A helical minibinder against an actinomycete receiver domain

The target is a putative response regulator receiver domain protein from Actinomycetes. Its site combines helices, strands and loops, with many hydrophobic side chains and some charged ones. The binder has 63 residues and forms two helices.

Target sequence: MVEEVAVVTSTRALDVLIVDDDDADALMIEEALETAAVPPHVHRVADGAQALEYLRREGVYAGVQRPDLILLDLNMPRMGGREVLAEIREDAELTAIPVVVLTTSNAVPDIVGSYSGHASAYITKPMELDAFEAVVQQINRFYGSVASLPSTA

Starting binder: MSEKEEREEKIRKLQRYYYALTLAIAFYKIRRDRGELDPEEVEAMKEEIKRKYKELKDFIKSL

Structure prediction before any mutation:
């Protein structure tokens, strides 16, 4: 038997579904995910219709693993991210999957408020340096209520 | 290298730090909420999050 570490069963890589029509954005997200201590198994679909087929295991997706996390871009051109999010929320088999919404909108608080039924976060695609200070403060406030991490400075 | 290229590289690096941190937090919450973490794994994930947070903060200060 392997080293007999008591928690071997909890080391499985998470399955992450990226729903984003922009190849450059998807690549950046994939690169960030590779820095995780246990890198996830990443899958990508480029539009909302494919996302729903994937989540419902229809057609070519009949055998896929259910995602542990969905990264959803709201600004897709065909079936938009809002429609996908609504479909996820209305489906009893999907509604428990955490969704992290990716948006270029500075109205992140409004999006978070409309999605308060699930353990989710909203991630702004940062476009300007000044926006990062606000985002860091939001993360610190949000994370402090959940994880109680100490400030180092 | 031009000042424009340096600024764009800084923005890209900020974006990677930002996603790395926010996704690490999401992963911790998912595993914690499912009861999948023992105490040693909780500490390891918290240390990873602290390190990523410090890296982002330090980089912002350097700008």
């Amino acid at each position: 038997m392997v080293e007999e570490v008591a928690v071997v069963t909890s080391t499985r890589a998470l399955d992450v579904l990226i729903v984003d029509d922009d190849d450059a954005d998807a690549l950046m997200i994939e690169e960030a995910l590779e820095t995780a201590a246990v890198p996830p198994h990443v899958h990508r679909v480029a539009d909302g219709a494919q996302a729903l087929e994937y989540l419902r295991r229809e057609g070519v997706y009949a055998g896929v693993q259910r995602p542990d996390l969905i990264l959803l871009d709201l600004n897709m051109p065909r079936m938009g991210g809002r429609e996908v999010l609504a479909e996820i929320r209305e489906d009893a088999e999907l509604t428990a999957i955490p969704v992290v919404v990716l948006t270029t909108s500075n109205a992140v608080p409004d999006i978070v408020g409309s999605y308060s039924g699930h353990a989710s976060a909203y991630i702004t695609k940062p476009m300007e340096l000044d926006a990062f200070e606000a985002v860091v403060q939001q993360i610190n406030r949000f994370y402090g209520s959940v994880a109680s991490l100490p400030s180092t400075a | 290298m031009s000042e424009k290229e340096e600024r764009e590289e800084k923005i890209r690096k900020l974006q990677r730090y930002y996603y790395a941190l926010t996704l690490a937090i999401a992963f911790y919450k998912i595993r914690r909420d499912r009861g999948e973490l023992d105490p040693e794994e909780v500490e390891a994930m918290k240390e990873e999050i602290k390190r990523k947070y410090k890296e982002l903060k330090d980089f912002i200060k350097s700008l």

Every structure and outcome here is a computed prediction, and no binding has been measured. Each trial mutates the template, the leading binder at that point, and is compared with it. Mutated residues always belong to the binder.

1. Glutamate goes in place of Gln15, phenylalanine in place of Ile30 and threonine in place of Ile60. Gln15 meets target Met28 and hydrogen-bonds to the Pro126 backbone, Ile30 lies against target Leu69 and Pro98, and Ile60 grazes target Val136. Introduced together, these mutations are predicted to impair binding. The variant has no reliable placement, so the cause is unresolved. The template stands.

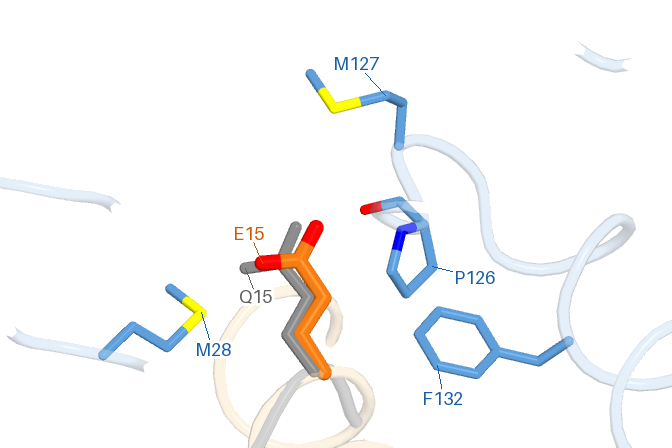
Glutamate in place of Gln15, overlaid on the template's pose near target Met28 and Pro126, with the old side chain gray, the new one orange and target residues blue. In every panel, a dashed line is a polar contact in that particular model; the discussion ignores those that don't recur across predictions.

2. This trial puts methionine in place of Leu21, threonine in place of Ile30 and threonine in place of Glu41. On the target, Leu21 touches Ile139, Ile30 touches Leu69 and Pro98, and Glu41 hydrogen-bonds to Ser10. The computed verdict is a probable impairment, and the template stays. The pose is uncertain; lost hydrophobic surface at position 30 is one possible cause.

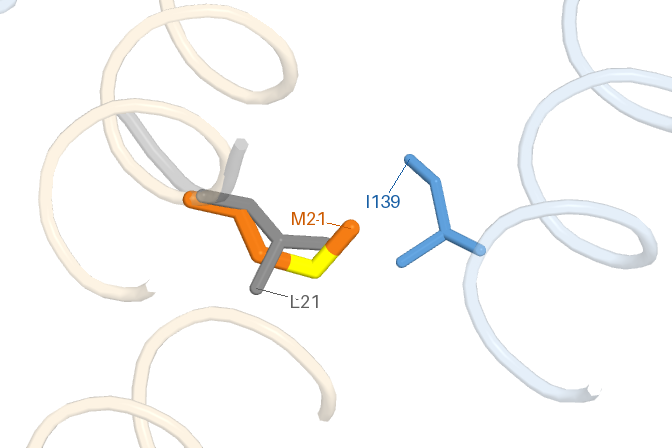
Methionine in place of Leu21, overlaid on the template's pose beside target Ile139.

3. Tyrosine goes in place of Leu21, leucine in place of Phe27 and arginine in place of Ile30. Leu21 and Ile30 sit as before, while Phe27 spans target Leu14, Val16, Leu33, Ala36, Pro40 and Leu69. Predicted affinity goes down, and the mutations are dropped. No dependable pose emerges. Arginine may suit the hydrophobic surroundings of position 30 poorly, but it is not tested alone.

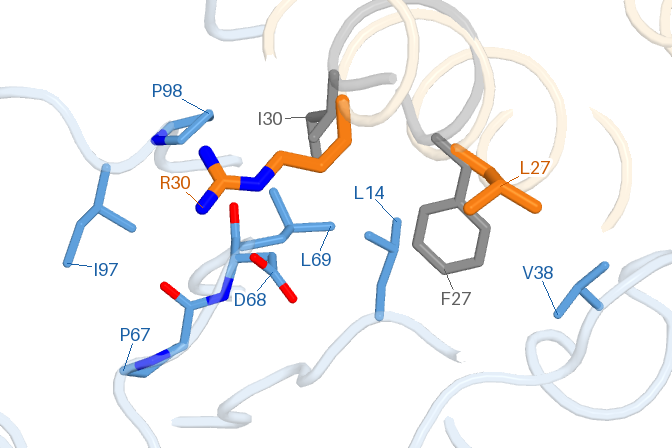
Leucine in place of Phe27 and arginine in place of Ile30, overlaid on the template's pose near target Leu14, Leu69 and Pro98.

4. Isoleucine in place of Ala26 comes with arginine in place of Tyr53. The old residues only brush target Leu69 and Asn140, respectively. The pair probably improves modelled binding and enters the template. Ile26 reaches target Leu69, Val100 and Ile123, plausibly filling space over the strands that alanine leaves empty, while Arg53 lies against target Tyr143. Either could supply the gain.

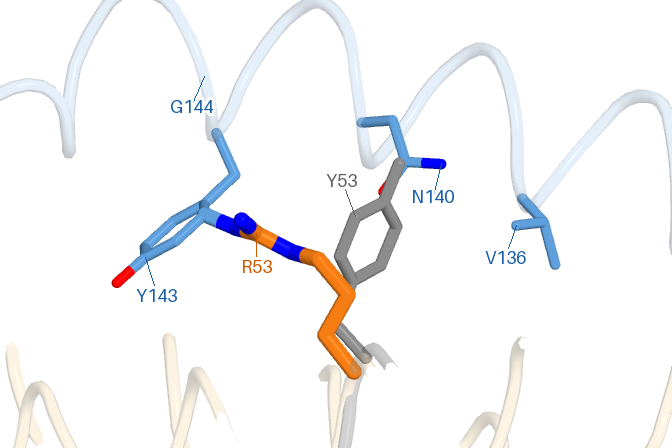
Arginine in place of Tyr53, near target Asn140 and Tyr143.

5. The first helix takes leucine in place of Ile11, phenylalanine in place of Tyr18 and lysine in place of Arg32. Ile11 touches target Leu129, and Arg32 has no lasting partner. Tyr18 sits among target Ile123, Pro126, Val135 and Ile139, hydrogen-bonding to the Thr124 backbone. The set seems to enhance predicted affinity and is kept. Leu11 adds target Met127 and Glu128, Phe18 loses the hydrogen bond but adds target Gln138, and Lys32 skims target Ser148. Better nonpolar packing may outweigh the lost bond.

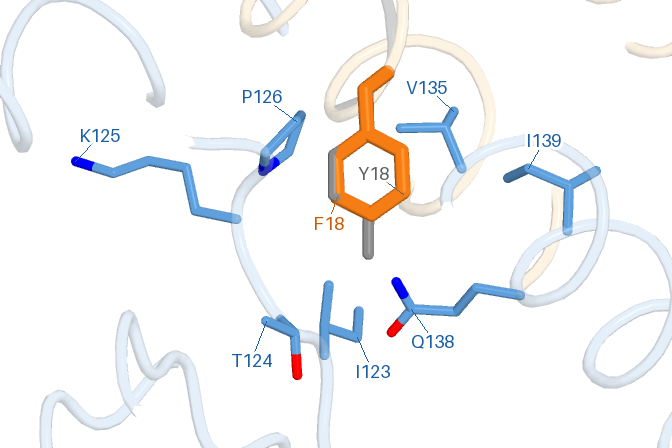
Phenylalanine in place of Tyr18, among target Ile123, Thr124, Pro126, Val135 and Ile139.

6. Tyrosine goes in place of Phe18, methionine in place of Arg31 and asparagine in place of Leu56. Phe18 occupies the patch just described, Arg31 hydrogen-bonds to the backbone of target Arg12, and Leu56 grazes target Val135 and Ile139. In this binder, the mutations are predicted to impair binding severely, and none is kept. No trustworthy pose remains. Earlier templates accommodate Tyr18, so suspicion falls more on the lost Arg31 bond or the polar residue at 56.

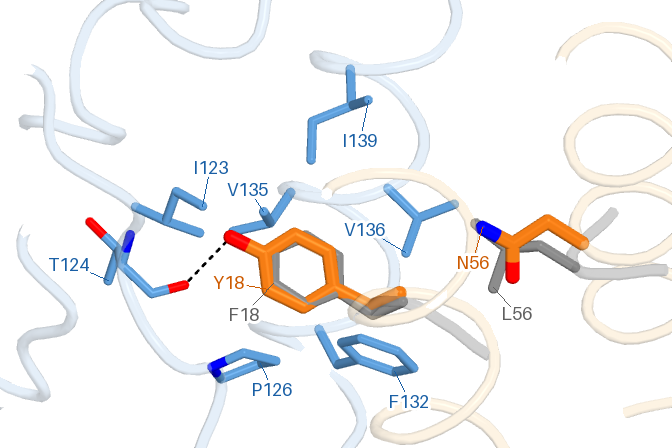
Tyrosine in place of Phe18 and asparagine in place of Leu56, near target Pro126, Val135 and Ile139.

7. Alanine in place of Arg16 accompanies serine in place of Glu36. Arg16 forms a salt bridge with target Glu31 and touches Ala32, while Glu36, in the binder's loop, has no regular partner. The prediction is a probable impairment, so the template holds. Ala16 only skims target Met28 and Ala32, and Ser36 stays unengaged. Losing the arginine's reach and charge pairing is the likely cost.

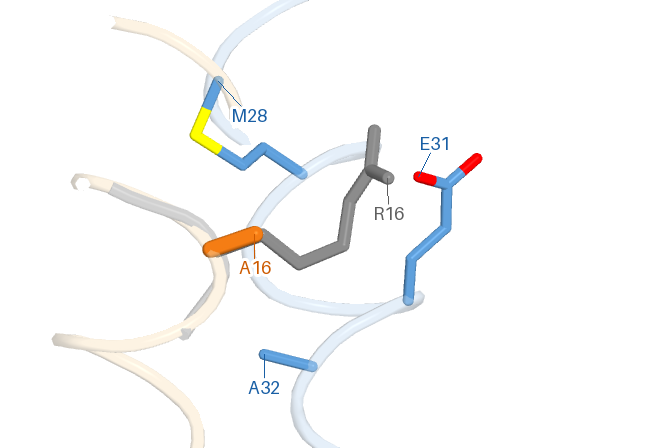
Alanine in place of Arg16, facing target Met28, Glu31 and Ala32.

8. The sole mutation is leucine in place of Phe27, whose ring covers target Leu14, Val16, Leu33, Ala36, Pro40 and Leu69. Predicted affinity goes up, and Leu27 joins the template. It retains only target Pro40, while binder Arg16 gains target Met28. Contacts alone do not explain this, though a smaller side chain may let the helix settle better. The loss in trial 3 now points toward the accompanying mutations.

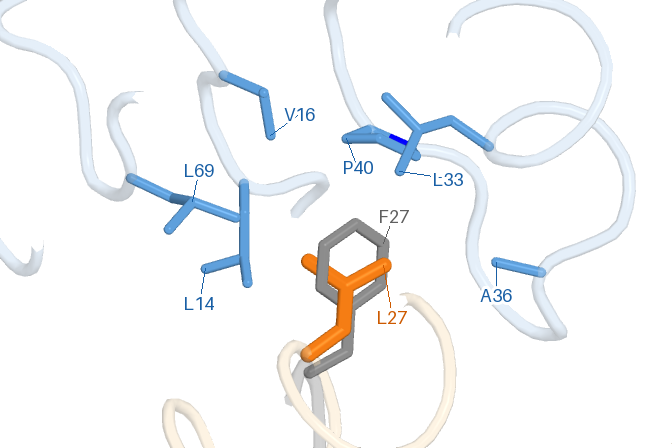
Leucine in place of Phe27, near target Leu14, Leu33, Pro40 and Leu69.

9. This trial puts methionine in place of Thr22, which rests against target Phe142. It probably makes no difference to modelled binding and is not kept. Met22 extends to target Gln138 and Ile139 as well. The added contact may be offset by the cost of ordering a flexible side chain.

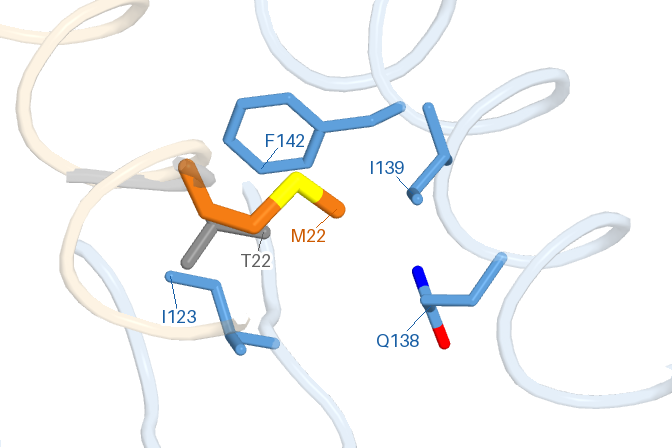
Methionine in place of Thr22, near target Gln138, Ile139 and Phe142.

10. Phenylalanine goes in place of both Ile30 and Arg34. Ile30 touches target Leu69 and Pro98, while Arg34 forms a salt bridge with target Asp68, close to the like charge of target Arg12. The pair seems to diminish predicted affinity and is discarded. Phe30 adds target Val100 and Ser120, and Phe34 meets target Leu14 and Asp68. However, the salt bridge disappears, as do binder Lys52's hydrogen bonds to target Thr35. Extra packing apparently fails to repay these losses.

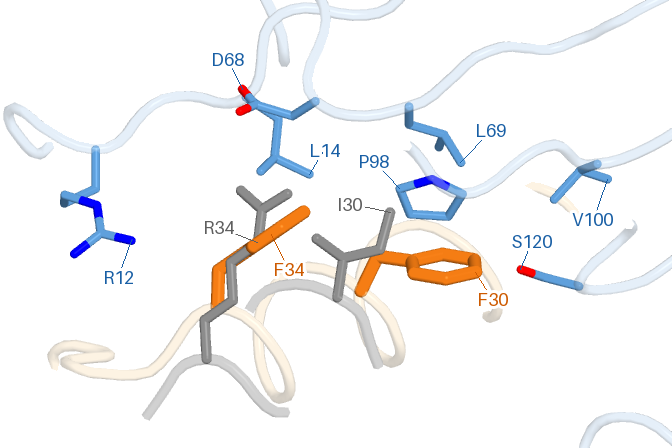
Phenylalanine in place of Ile30 and Arg34, near target Asp68, Leu69, Pro98 and Val100.

11. Asparagine goes in place of Leu27, which touches target Pro40, and valine in place of Ile49, which touches target Tyr143 and Leu149. Once introduced, they are expected to impair binding greatly, and the template stays. The binder cannot be placed with confidence. An amide in hydrophobic surroundings at 27 is a plausible cause, although shortening residue 49 may contribute.

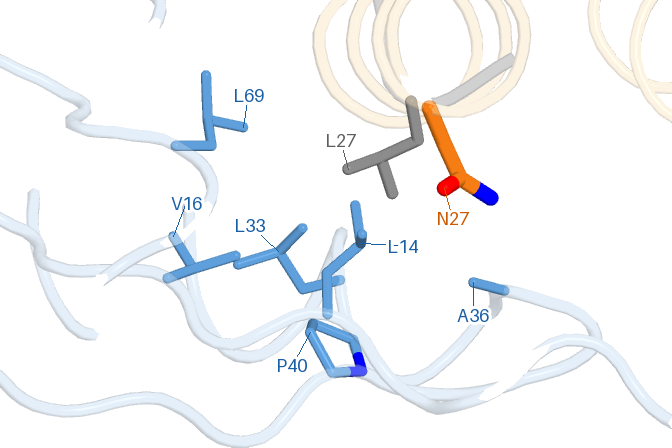
Asparagine in place of Leu27, near target Leu14, Leu33, Pro40 and Leu69.

12. The only mutation is glutamine in place of Leu56, which lightly touches target Val135 and Ile139. The computed verdict is a probable large impairment, so Leu56 stays. The pose becomes unreliable, as with asparagine here in trial 6. Despite its light contact, leucine may seal the hydrophobic interface or support the packing between the binder's helices.

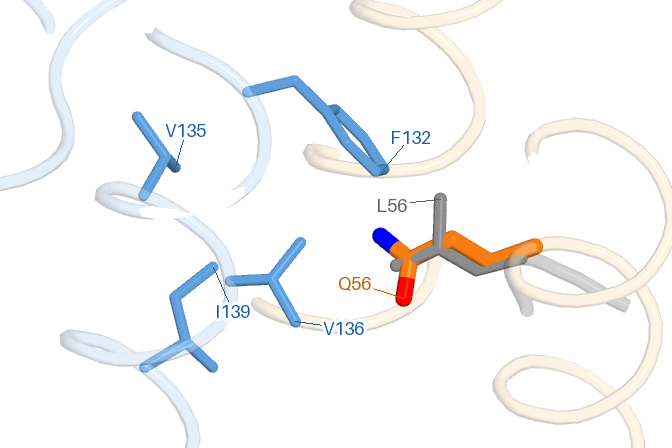
Glutamine in place of Leu56, near target Phe132, Val135 and Ile139.

13. Phenylalanine in place of Lys10 comes with tyrosine in place of Arg16. The old residues touch target Leu129 and Met28, respectively. Predicted affinity drops sharply, and neither is kept. Phe10 still meets target Leu129, Tyr16 shifts to target Glu31 and Ala32, and binder Gln15 and Tyr19 lose target Lys125. As in trial 7, removing the positive charge near target Glu31 may hurt, though the size of the loss is unexplained.

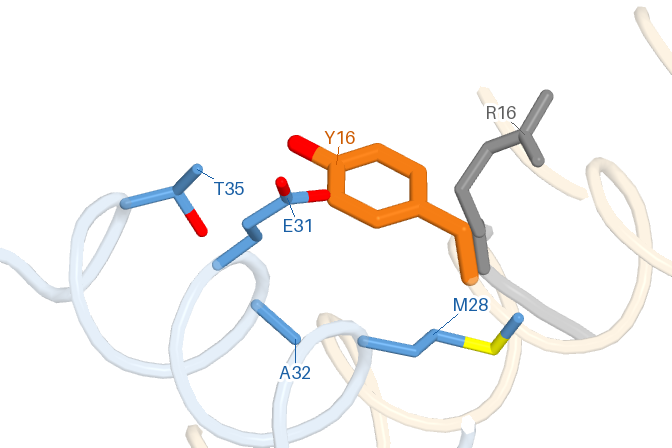
Tyrosine in place of Arg16, near target Met28, Glu31 and Ala32.

14. Phenylalanine goes in place of Leu23, which touches target Leu33 and Leu71, and aspartate in place of Val42, which has no persistent partner. The pair probably improves modelled binding and is carried forward. Phe23 keeps those contacts and adds target Ile29 and Ala32, while Asp42 remains unengaged. A fuller fit between the target's helix and strand is the likelier explanation, although it is not isolated.

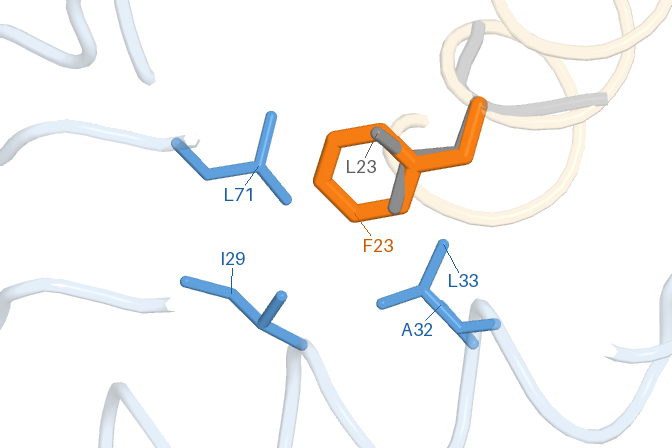
Phenylalanine in place of Leu23, among target Ile29, Ala32, Leu33 and Leu71.

15. Arginine goes in place of both Ala20 and Glu48. Ala20 skims target Ala32 and Thr35, while Glu48 touches target Ala36 and hydrogen-bonds to the Ala37 backbone. The pair seems to leave predicted affinity intact, and the template is unchanged. Arg20 meets target Ala32 and Thr35 more fully, and Arg48 bonds to the Thr35 backbone, but binder Lys52 loses its packing there. The exchanges may cancel.

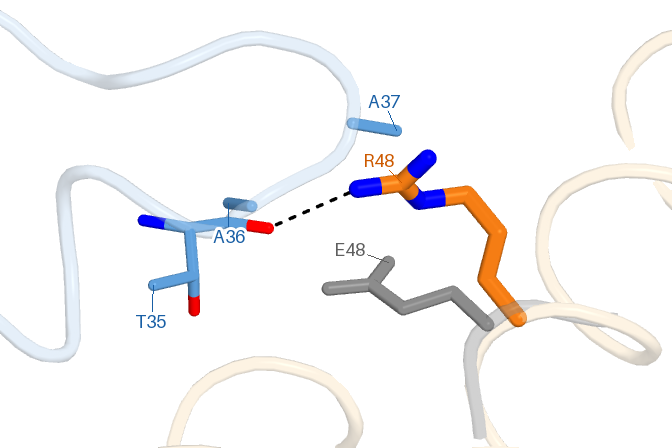
Arginine in place of Glu48, beside target Thr35, Ala36 and Ala37.

16. This trial puts tryptophan in place of Phe23, lysine in place of Leu27 and leucine in place of Met45. Phe23 fills the pocket just described, Leu27 touches target Leu14 and Pro40, and Met45 has no consistent partner. In this binder, they are predicted to impair binding heavily and are dropped. No convincing pose is found. Tryptophan may be too bulky, or lysine may bury a charge.

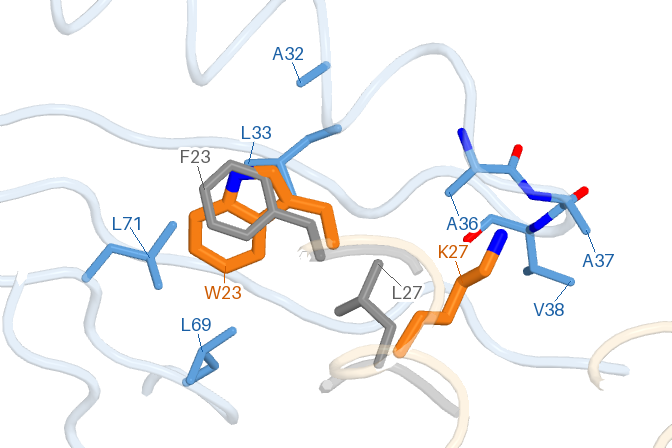
Tryptophan in place of Phe23 and lysine in place of Leu27, overlaid on the template's pose near target Leu33, Ala36, Leu69 and Leu71.

17. Methionine goes in place of Gln15, arginine in place of Ala20 and alanine in place of Leu21. On the target, Gln15 touches Met28 and Lys125 and hydrogen-bonds to the Pro126 backbone, Ala20 skims Ala32 and Thr35, and Leu21 meets Ile139. The prediction is a probable improvement, and the set enters the template. Met15 trades the hydrogen bond for packing against target Pro126, and Arg20 rests on target Ala32. Ala21 largely withdraws from target Ile139, perhaps making room for the second helix: binder Arg53 now reaches Ile139, and Leu56 closes on target Val135. The credit cannot be divided.

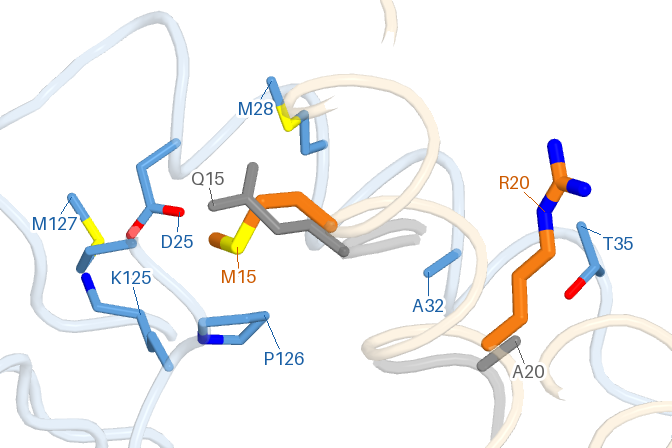
Methionine in place of Gln15 and arginine in place of Ala20, near target Met28, Ala32, Lys125 and Pro126.

18. The single mutation is arginine in place of Lys46, which grazes target Tyr143. Predicted affinity stays flat, and lysine remains. Arg46 only brushes target Tyr143 and Thr152, so keeping the charge at this peripheral position presumably changes little.

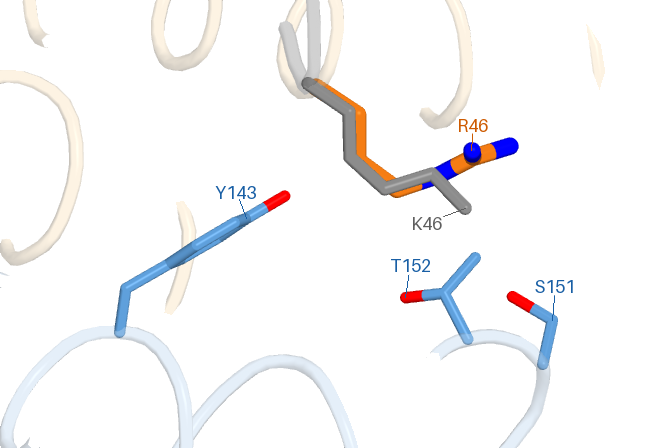
Arginine in place of Lys46, near target Tyr143 and Thr152.

19. Methionine goes in place of both Thr22, now against target Ile123, and Lys57, which touches target Val136. The pair probably makes no difference to modelled binding and is not kept. Met22 adds target Gln138, Ile139 and Phe142, while Met57 retains target Val136. As in trial 9, broader contact at position 22 brings no apparent benefit.

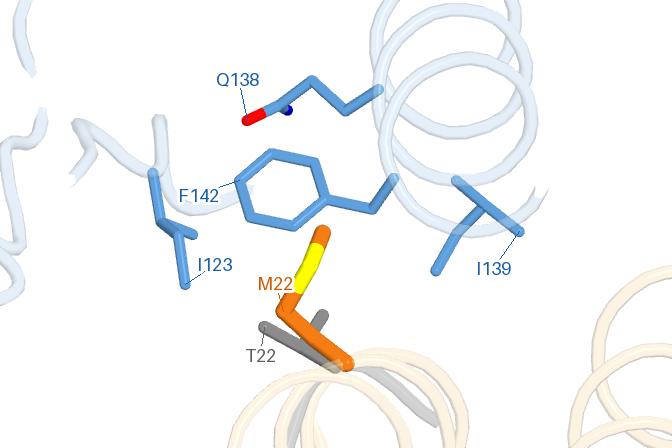
Methionine in place of Thr22, among target Ile123, Gln138, Ile139 and Phe142.

The best design is the template from trial 17, which also carries the mutations of trials 4, 5, 8 and 14. It is predicted to bind far better than the starting binder, with a confidently modelled interface.

Final binder: MSEKEEREEKLRKLMRYFYRATFAIILYKIRKDRGELDPEEDEAMKEEIKRKRKELKDFIKSL

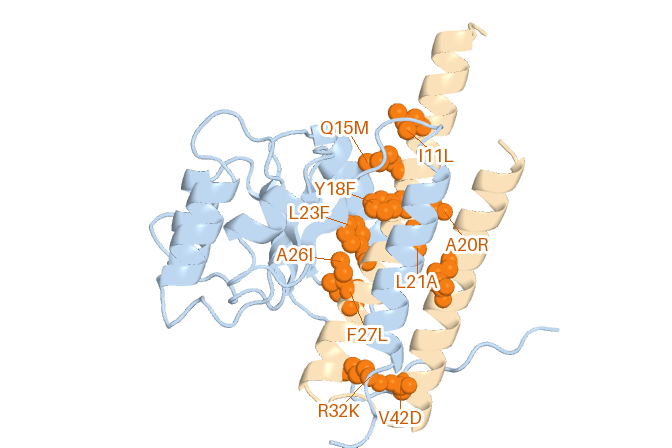
The whole final complex, with the target pale blue, the binder pale orange and side chains that differ from the start as orange spheres.

The predictions favor a hydrophobic face on the binder's first helix, sized to each patch. Leu11 and Met15 cover the target's loop from Lys125 to Leu129, Phe18 meets target Ile123, Val135 and Ile139, Phe23 fits by target Ile29, Leu33 and Leu71, and Ile26 and Ile30 cover target Leu69. Leucine is preferred to phenylalanine at 27, and alanine is accommodated at 21. On the second helix, Ile49 and Arg53 lie against target Tyr143, and Leu56 meets target Val135.

Around this core, the predictions favor keeping binder Arg16 and Arg34 opposite target Glu31 and Asp68, along with hydrogen bonds from binder Arg31, Glu48 and Lys52 to target Arg12, Ala37 and Thr35, respectively. They argue against a polar amide at 56 and, less directly because mutations come in groups, against polar or charged residues at 27 and 30, tryptophan at 23 and aromatics in place of the salt-bridging arginines. Extra contact alone, as at 22, offers no predicted gain.